The target is a DUF2835 family protein from Halomonadaceae, possibly one domain of it. The binder is a nanobody, and both chains are numbered sequentially from their first residue.

Target sequence: MAGESVIVDVVIHRDDWLRVYEGTAWRVWVRARDGRSVVFPARILQPWMEHEGVFGSFMIHYDGEGKFHSVEKIGDVPRDTPPSPIG

Starting binder, the first incumbent: QVQLQESGGGLVQPGGSLRLSCAASGFTVSDKAMGWFRQAPGKEREFVAASIADLGRTNYADSVKGRFTISTDNAKNTVYLQMNSLNSGDTAVYYCAAERTEIIIFGRPSSYAYWGQGTQVTVSS

Structure prediction before any mutation:
Amino acid sequence: MAGESVIVDVVIHRDDWLRVYEGTAWRVWVRARDGRSVVFPARILQPWMEHEGVFGSFMIHYDGEGKFHSVEKIGDVPRDTPPSPIG
Amino acid sequence: QVQLQESGGGLVQPGGSLRLSCAASGFTVSDKAMGWFRQAPGKEREFVAASIADLGRTNYADSVKGRFTISTDNAKNTVYLQMNSLNSGDTAVYYCAAERTEIIIFGRPSSYAYWGQGTQVTVSS
Repeated sequence: MAGESVIVDVVIHRDDWLRVYEGTAWRVWVRARDGRSVVFPARILQPWMEHEGVFGSFMIHYDGEGKFHSVEKIGDVPRDTPPSPIG
Repeated sequence: QVQLQESGGGLVQPGGSLRLSCAASGFTVSDKAMGWFRQAPGKEREFVAASIADLGRTNYADSVKGRFTISTDNAKNTVYLQMNSLNSGDTAVYYCAAERTEIIIFGRPSSYAYWGQGTQVTVSS
């Protein structure tokens, strides 16, 4: 059993991601597909950073204590997904 | 060493207000997801409210939205739960909790590693 997972749809525009790079933001808040409010470190999405920002649907794997294990991009972010708060 | 100590519980009439406090040591409350849970006798522990002050995000159980407000005082390293318009369904032991690790699901008790001892709130009919 691989622990727990959650699917999040993420939209982080370039200007917001620059705040992560500059160190003035480091966490992302999203409402997961199952309706729960989830917070995770922005840095786990760095492999998918592109010129315009980070955009995608991701499966985040973690253990029962909330320790991060891995993340994978599972698809394109749904149309009309609002920008993800970052701070 | 991380410690959380709740205070401010007591007996209150329906419609009344109380403010619970959770004094923290061993970490800075503004950096962490902080939560309030409650447990009535014979019931499972229930999510009430959570926040990450640095992120500016709060989350409330539907049953308390509009009546309860979570806040922080960074100078005192303390988290508050302002409870207004109390009713008998709010009677419970209230617990302060602090995040466990990197992935936080606000309404989930296992996202929190540290817990206070609890403070009793009783709303008399």

Every structure and every outcome here is computed, not measured: predicted interface scores decide which candidate is ahead, and real binding remains unknown.

## Trial 1: E102Q

Binder residue E102 sits in CDR3, beside the target's P41, F68 and R43. What happens if it becomes glutamine, nearly the same size but uncharged?

Result: the candidate comes out behind in the prediction, and the incumbent stays. E102 packs against P41 and F68, forms a salt bridge with R43, and its side chain hydrogen-bonds to the backbone of F68. For Q102 the model settles on no reliable placement. The likely reason is charge: glutamine cannot form the salt bridge with R43.

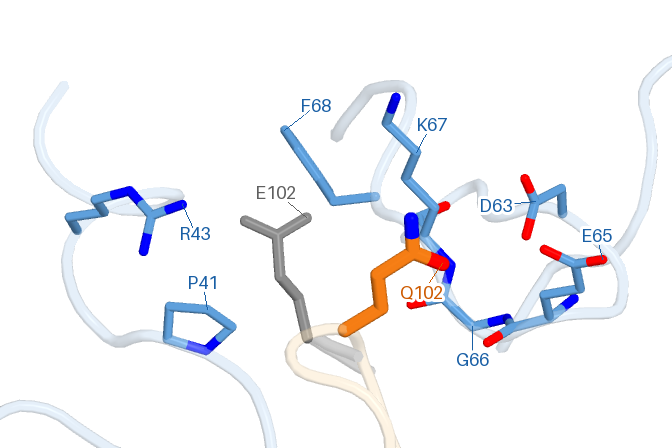
Close-up of E102Q near target residues P41, R43 and F68, with the old side chain in gray, the new one in orange and the target in blue. The close-ups each come from a single predicted structure, whose polar contacts are dashed; some don't hold up in repeat predictions, and the text doesn't count them.

## Trial 2: R108K

R108, late in CDR3, pairs with the target's E4 but also lies close to the positively charged R36. Does lysine, with the same charge, do the job as well?

Result: the two come out level, so the incumbent is kept. K108 holds the salt bridge with E4, and the model no longer flags the like charge near R36. Both side chains are positive, which probably explains why so little changes.

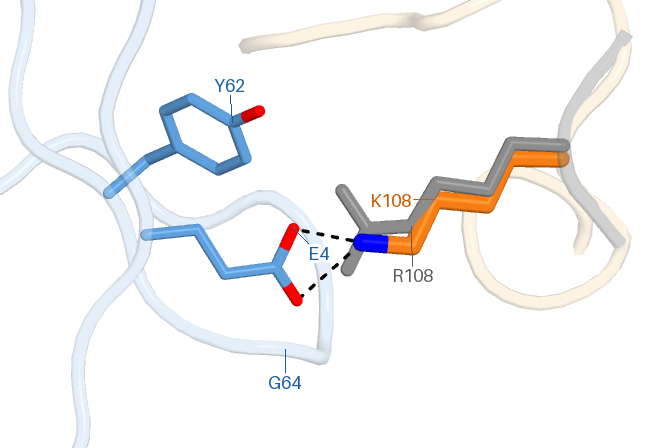
Close-up of R108K beside target residues E4, Y62 and G64.

## Trial 3: I104D

I104 lies in the middle of CDR3, where its backbone pairs with the backbone of the target's V39. Can an aspartate stand in this place?

Result: the mutation is expected to hurt, and the incumbent stays. The original backbone hydrogen bond does not depend directly on the side chain, yet with D104 the model loses confidence in how this residue sits. A plausible reason is that a charged side chain is a poor neighbor for the hydrophobic V39.

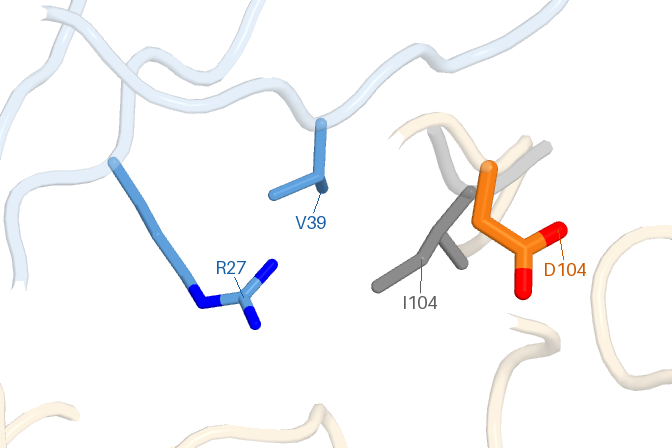
Close-up of I104D near target residues R27 and V39.

## Trial 4: I103T + I105N

Two CDR3 isoleucines change together. I103 packs among F40, I60, Y62, G66 and F68 of the target, and its backbone pairs with that of G66; I105 packs on R36 and Y62. Will smaller or more polar side chains serve here?

Result: the pair comes out behind, and the incumbent remains. Neither T103 nor N105 gets a dependable position in the model. Both mutations replace a hydrophobic side chain with a polar one, which probably costs packing, but this candidate cannot say which of them matters more.

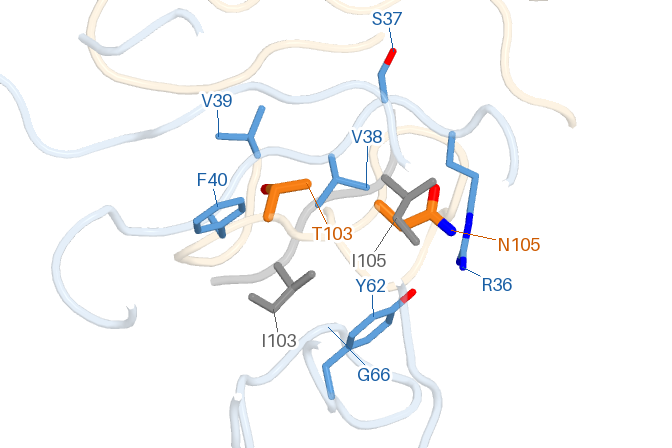
Close-up of I103T and I105N around target residues R36, F40, Y62 and G66.

## Trial 5: I105D

Now I105 changes alone. It touches both the positive R36 and the aromatic Y62 of the target. Which neighbor would an aspartate favor, and at what price?

Result: no real difference is predicted, so the incumbent is retained. D105 gives up its packing on Y62 but still packs on R36 and adds a salt bridge with it. Nearby, I104 also gains packing on V39. The new charge pairing may roughly repay the lost hydrophobic contact.

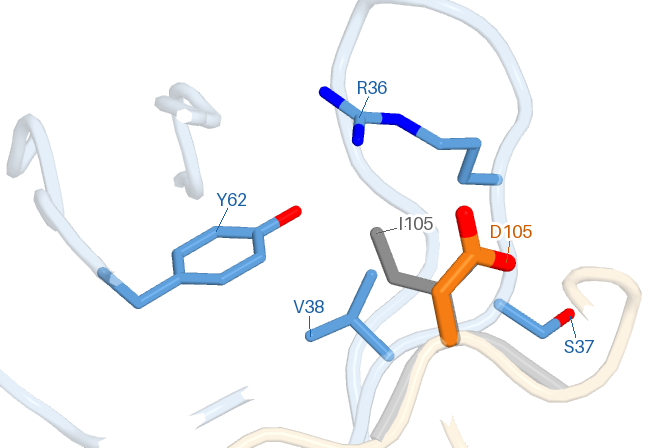
Close-up of I105D with target residues R36, S37, V38 and Y62.

## Trial 6: L55D + I103V

L55, in CDR2, packs on the target's V39, I86 and G87. Here it becomes aspartate while I103 is trimmed to valine. Does the interface tolerate both?

Result: the candidate falls behind, and the incumbent holds. The model is unsure of both new side chains. Aspartate puts a charge where leucine met V39 and I86, and valine is smaller than isoleucine, so either change could contribute; the two effects cannot be separated.

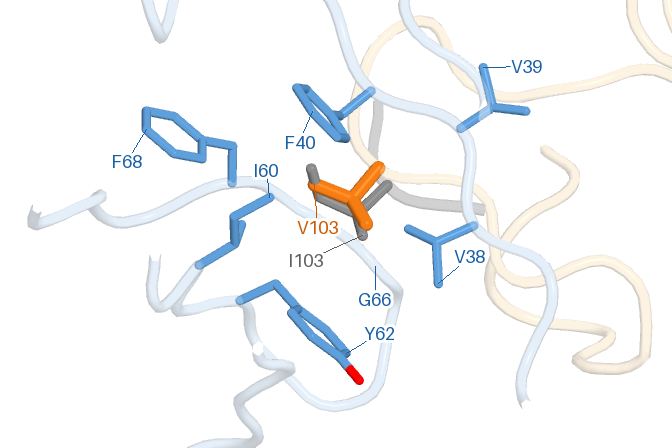
Close-up of the I103V part of the pair, near target residues F40, I60, Y62, G66 and F68.

## Trial 7: I103K

What if position 103 carries a long, positively charged side chain instead of isoleucine?

Result: this mutation is expected to hurt, and the incumbent stays. I103 packs on F40, I60, Y62, G66 and F68, while K103 finds no settled pose. The surroundings are mostly hydrophobic and aromatic, so a charged lysine probably fits them badly.

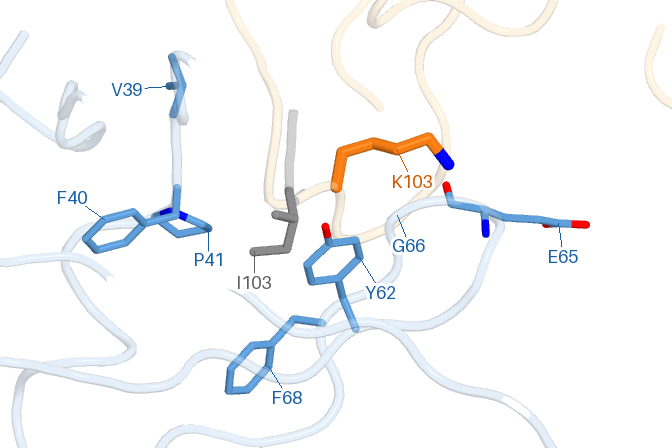
Close-up of I103K near target residues F40, P41, Y62, E65, G66 and F68.

## Trial 8: I105Y + S110Y

I105 packs on R36 and Y62, while S110, near the end of CDR3, makes only slight contact with G64 and E65. Could two tyrosines cover more of the target?

Result: the prediction puts the pair behind, so the incumbent is unchanged. Neither tyrosine is placed with confidence. Both are much larger than the residues they replace, and crowding is one possible cause, though nothing here shows which position is responsible.

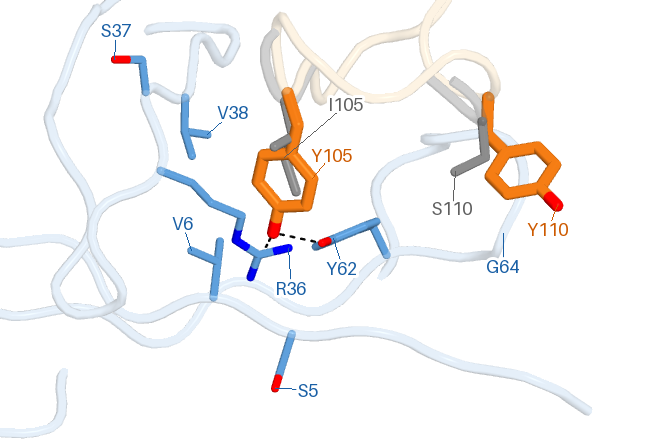
Close-up of I105Y and S110Y around target residues R36, V38, Y62 and G64.

## Trial 9: T101H

T101 sits in CDR3 against the target's G66, with E65 and K67 on either side of that glycine. What does a histidine do there?

Result: the candidate comes out ahead and becomes the new incumbent. T101 packs on G66 alone, whereas H101 packs on E65, G66 and K67. The larger side chain probably helps by covering more of this loop.

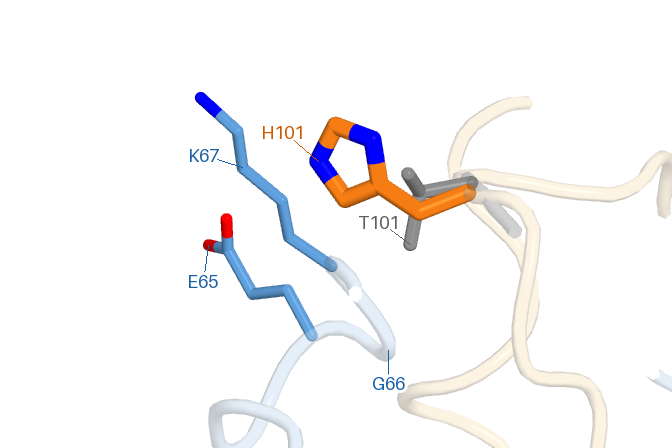
Close-up of T101H against target residues E65, G66 and K67.

## Trial 10: R100N + H101Y

The new histidine is exchanged for tyrosine, and its neighbor R100, which packs on E65 and forms a salt bridge with it, becomes asparagine. Is an aromatic ring at 101 enough?

Result: the incumbent, with H101, stays in front. Both new side chains lack a trustworthy pose. Asparagine carries no charge to pair with E65, which may account for some of the loss, but the contribution of H101Y remains unknown.

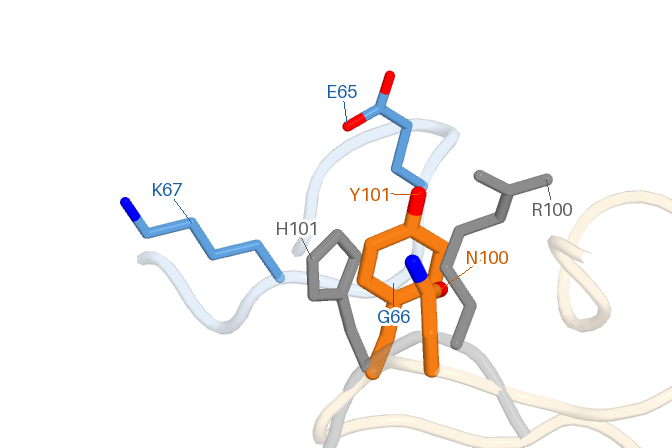
Close-up of H101Y and R100N near target residues E65, G66 and K67.

## Trial 11: N59H + I103M

N59, in CDR2, hydrogen-bonds to the target's S37. It becomes histidine while I103 becomes methionine, another hydrophobic residue. Do these gentler swaps pay off?

Result: they are expected to hurt, and the incumbent remains. Yet the contacts look sound: H59 keeps the hydrogen bond to S37 and adds packing, M103 retains the isoleucine's neighbors and its backbone pairing with G66, and L55 gains contact with R27. The contacts do not explain this outcome.

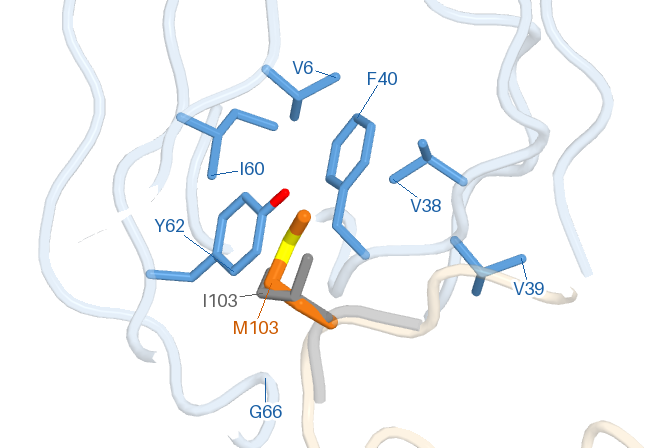
Close-up of the I103M part of the pair, near target residues V39, F40, I60, Y62 and G66.

## Trial 12: E102N

Position 102 is tested again, this time with asparagine, which is both shorter than glutamate and uncharged. Will it do?

Result: the candidate comes out behind, leaving the incumbent in place. N102 still packs on P41 and hydrogen-bonds to the backbone of F68, but its packing on F68 is gone. As with glutamine, the missing negative charge is a likely reason, since R43 and K67 are both close by.

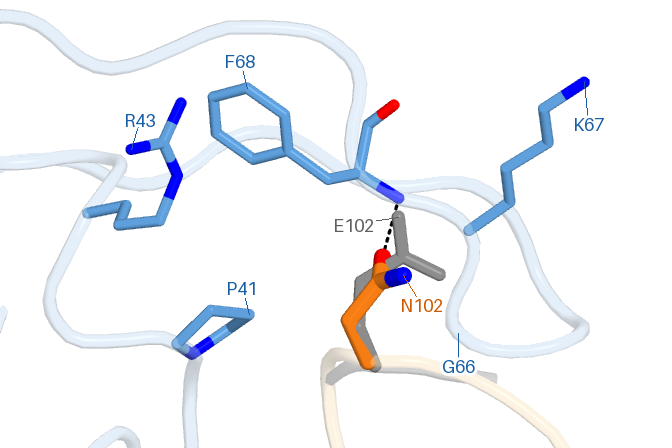
Close-up of E102N with target residues P41, R43, G66, K67 and F68.

## Trial 13: L55V + R108K

R108K returns, now joined by L55V, which trims a hydrophobic CDR2 side chain. How does the pair fare?

Result: it moves ahead and becomes the incumbent. V55 exchanges V39 for P85 while keeping I86 and G87. K108 keeps the salt bridge with E4, though the side-chain hydrogen bond from R108 to the backbone of G64 is lost. Elsewhere, E102 gains packing on K67 and I104 on V39. Valine suits this hydrophobic patch, but the gain belongs to the pair; R108K alone came out level in an earlier background.

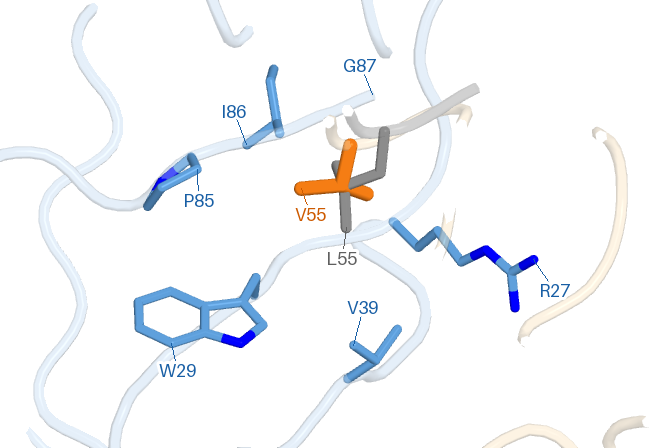
Close-up of the L55V part of the pair, near target residues V39, P85, I86 and G87.

## Trial 14: I103Y

Can the hydrophobic site around I103 accept a tyrosine?

Result: this candidate drops far behind, and the incumbent stays. Y103 still packs on F40 and F68 and reaches P41 and I44, but it loses I60, Y62, G66 and the backbone pairing with G66. The disturbance spreads: D31 loses its backbone hydrogen bond to R27, and E102 leaves K67 and F68 for W26 and R43. Tyrosine is probably too bulky for this spot.

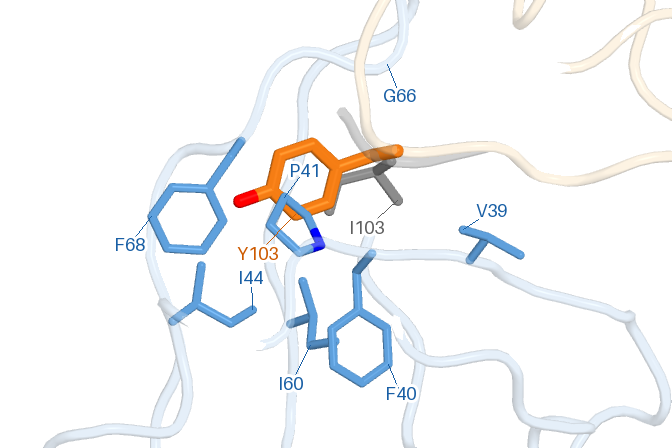
Close-up of I103Y among target residues F40, P41, I44, I60, G66 and F68.

## Trial 15: F106I

F106, in CDR3, packs on the target's W29, S37 and V39, and its backbone pairs with that of S37. What if the aromatic ring gives way to isoleucine?

Result: the candidate comes out far ahead and becomes the incumbent. I106 keeps S37, V39 and the backbone pairing but drops W29. In CDR2, D54 gains a hydrogen bond to W26 and V55 packs on R27, while D31 and I52 lose their contacts with R27. Isoleucine is smaller yet still hydrophobic, which may suit V39, but the contacts do not account for so large a gain.

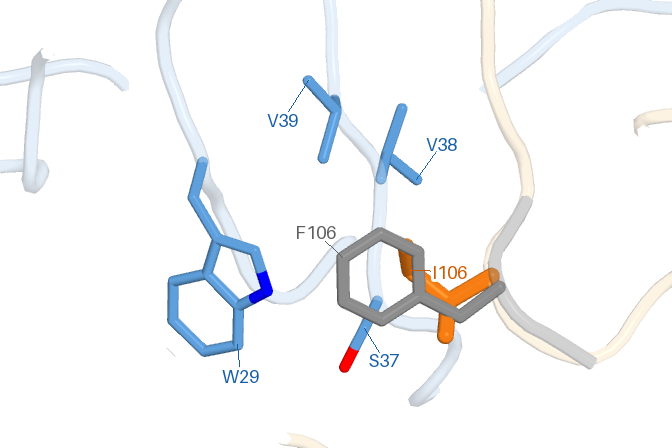
Close-up of F106I beside target residues W29, S37, V38 and V39.

## Trial 16: N59W

N59 now hydrogen-bonds to both W29 and S37. Would a large aromatic side chain make better use of this place?

Result: the prediction calls it even, and the incumbent is kept. W59 packs on W29 and V39 in place of the hydrogen bonds. D31 and I52 regain R27, and V55 touches W29, but D54 loses its hydrogen bond to W26 and its salt bridge with R27. Gains and losses seem to offset each other.

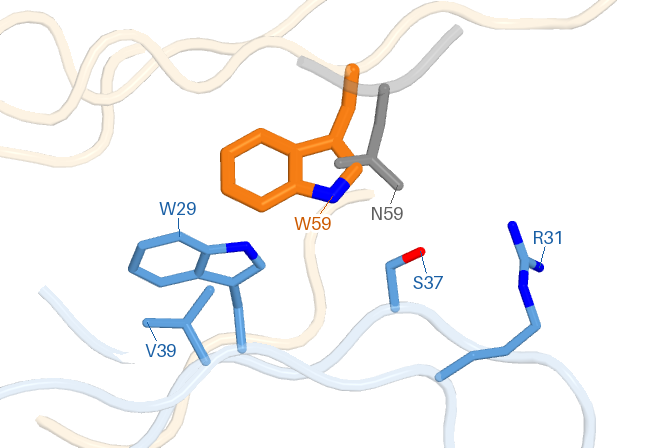
Close-up of N59W near target residues W29, S37 and V39.

## The final design

The overall best is the incumbent from the F106I trial. It carries L55V, T101H, F106I and R108K, and is predicted to be far ahead of the starting binder.

Final binder sequence: QVQLQESGGGLVQPGGSLRLSCAASGFTVSDKAMGWFRQAPGKEREFVAASIADVGRTNYADSVKGRFTISTDNAKNTVYLQMNSLNSGDTAVYYCAAERHEIIIIGKPSSYAYWGQGTQVTVSS

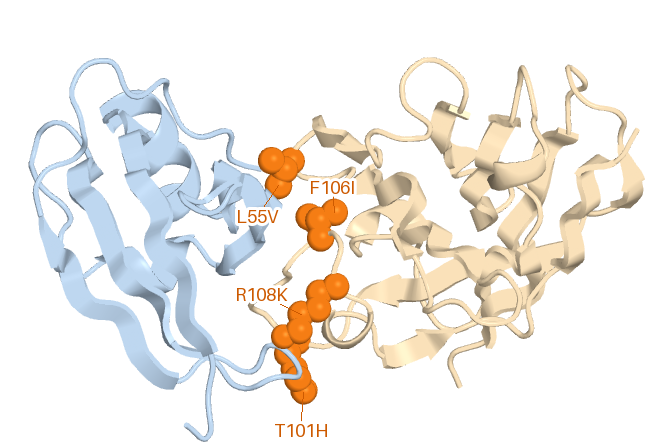
The whole final complex, with the target in pale blue, the binder in pale orange and the side chains that differ from the start as orange spheres.

## What this target wants from a binder

The predictions favor a CDR3 that pairs its backbone with G66, V39 and S37 of the target through positions 103, 104 and 106. Position 103 is the most demanding: keep isoleucine among F40, I60, Y62 and F68. Lysine and tyrosine each do worse alone, and threonine, valine and methionine appear only in pairs that fall behind.

At 104, avoid aspartate beside V39. At 106, isoleucine is strongly favored over phenylalanine. Position 105 is more forgiving, since isoleucine and aspartate come out level next to R36 and Y62.

Charge matters around the edges. Position 102 wants glutamate near R43 and K67, as neither glutamine nor asparagine replaces it. Position 108 wants a positive side chain for E4, and lysine or arginine will serve. Histidine at 101 is favored over threonine along E65, G66 and K67. R100 complements E65, although its only replacement was tested together with H101Y.

In CDR2, a hydrophobic residue at 55 looks sensible near P85 and I86. Valine is in the best design and aspartate in a losing one, but both were tested in pairs. Position 59 accepts asparagine or tryptophan about equally. E99, which forms a salt bridge with R27, and R57, which packs on W29 and P85, were never varied, so their importance is inferred from contacts alone.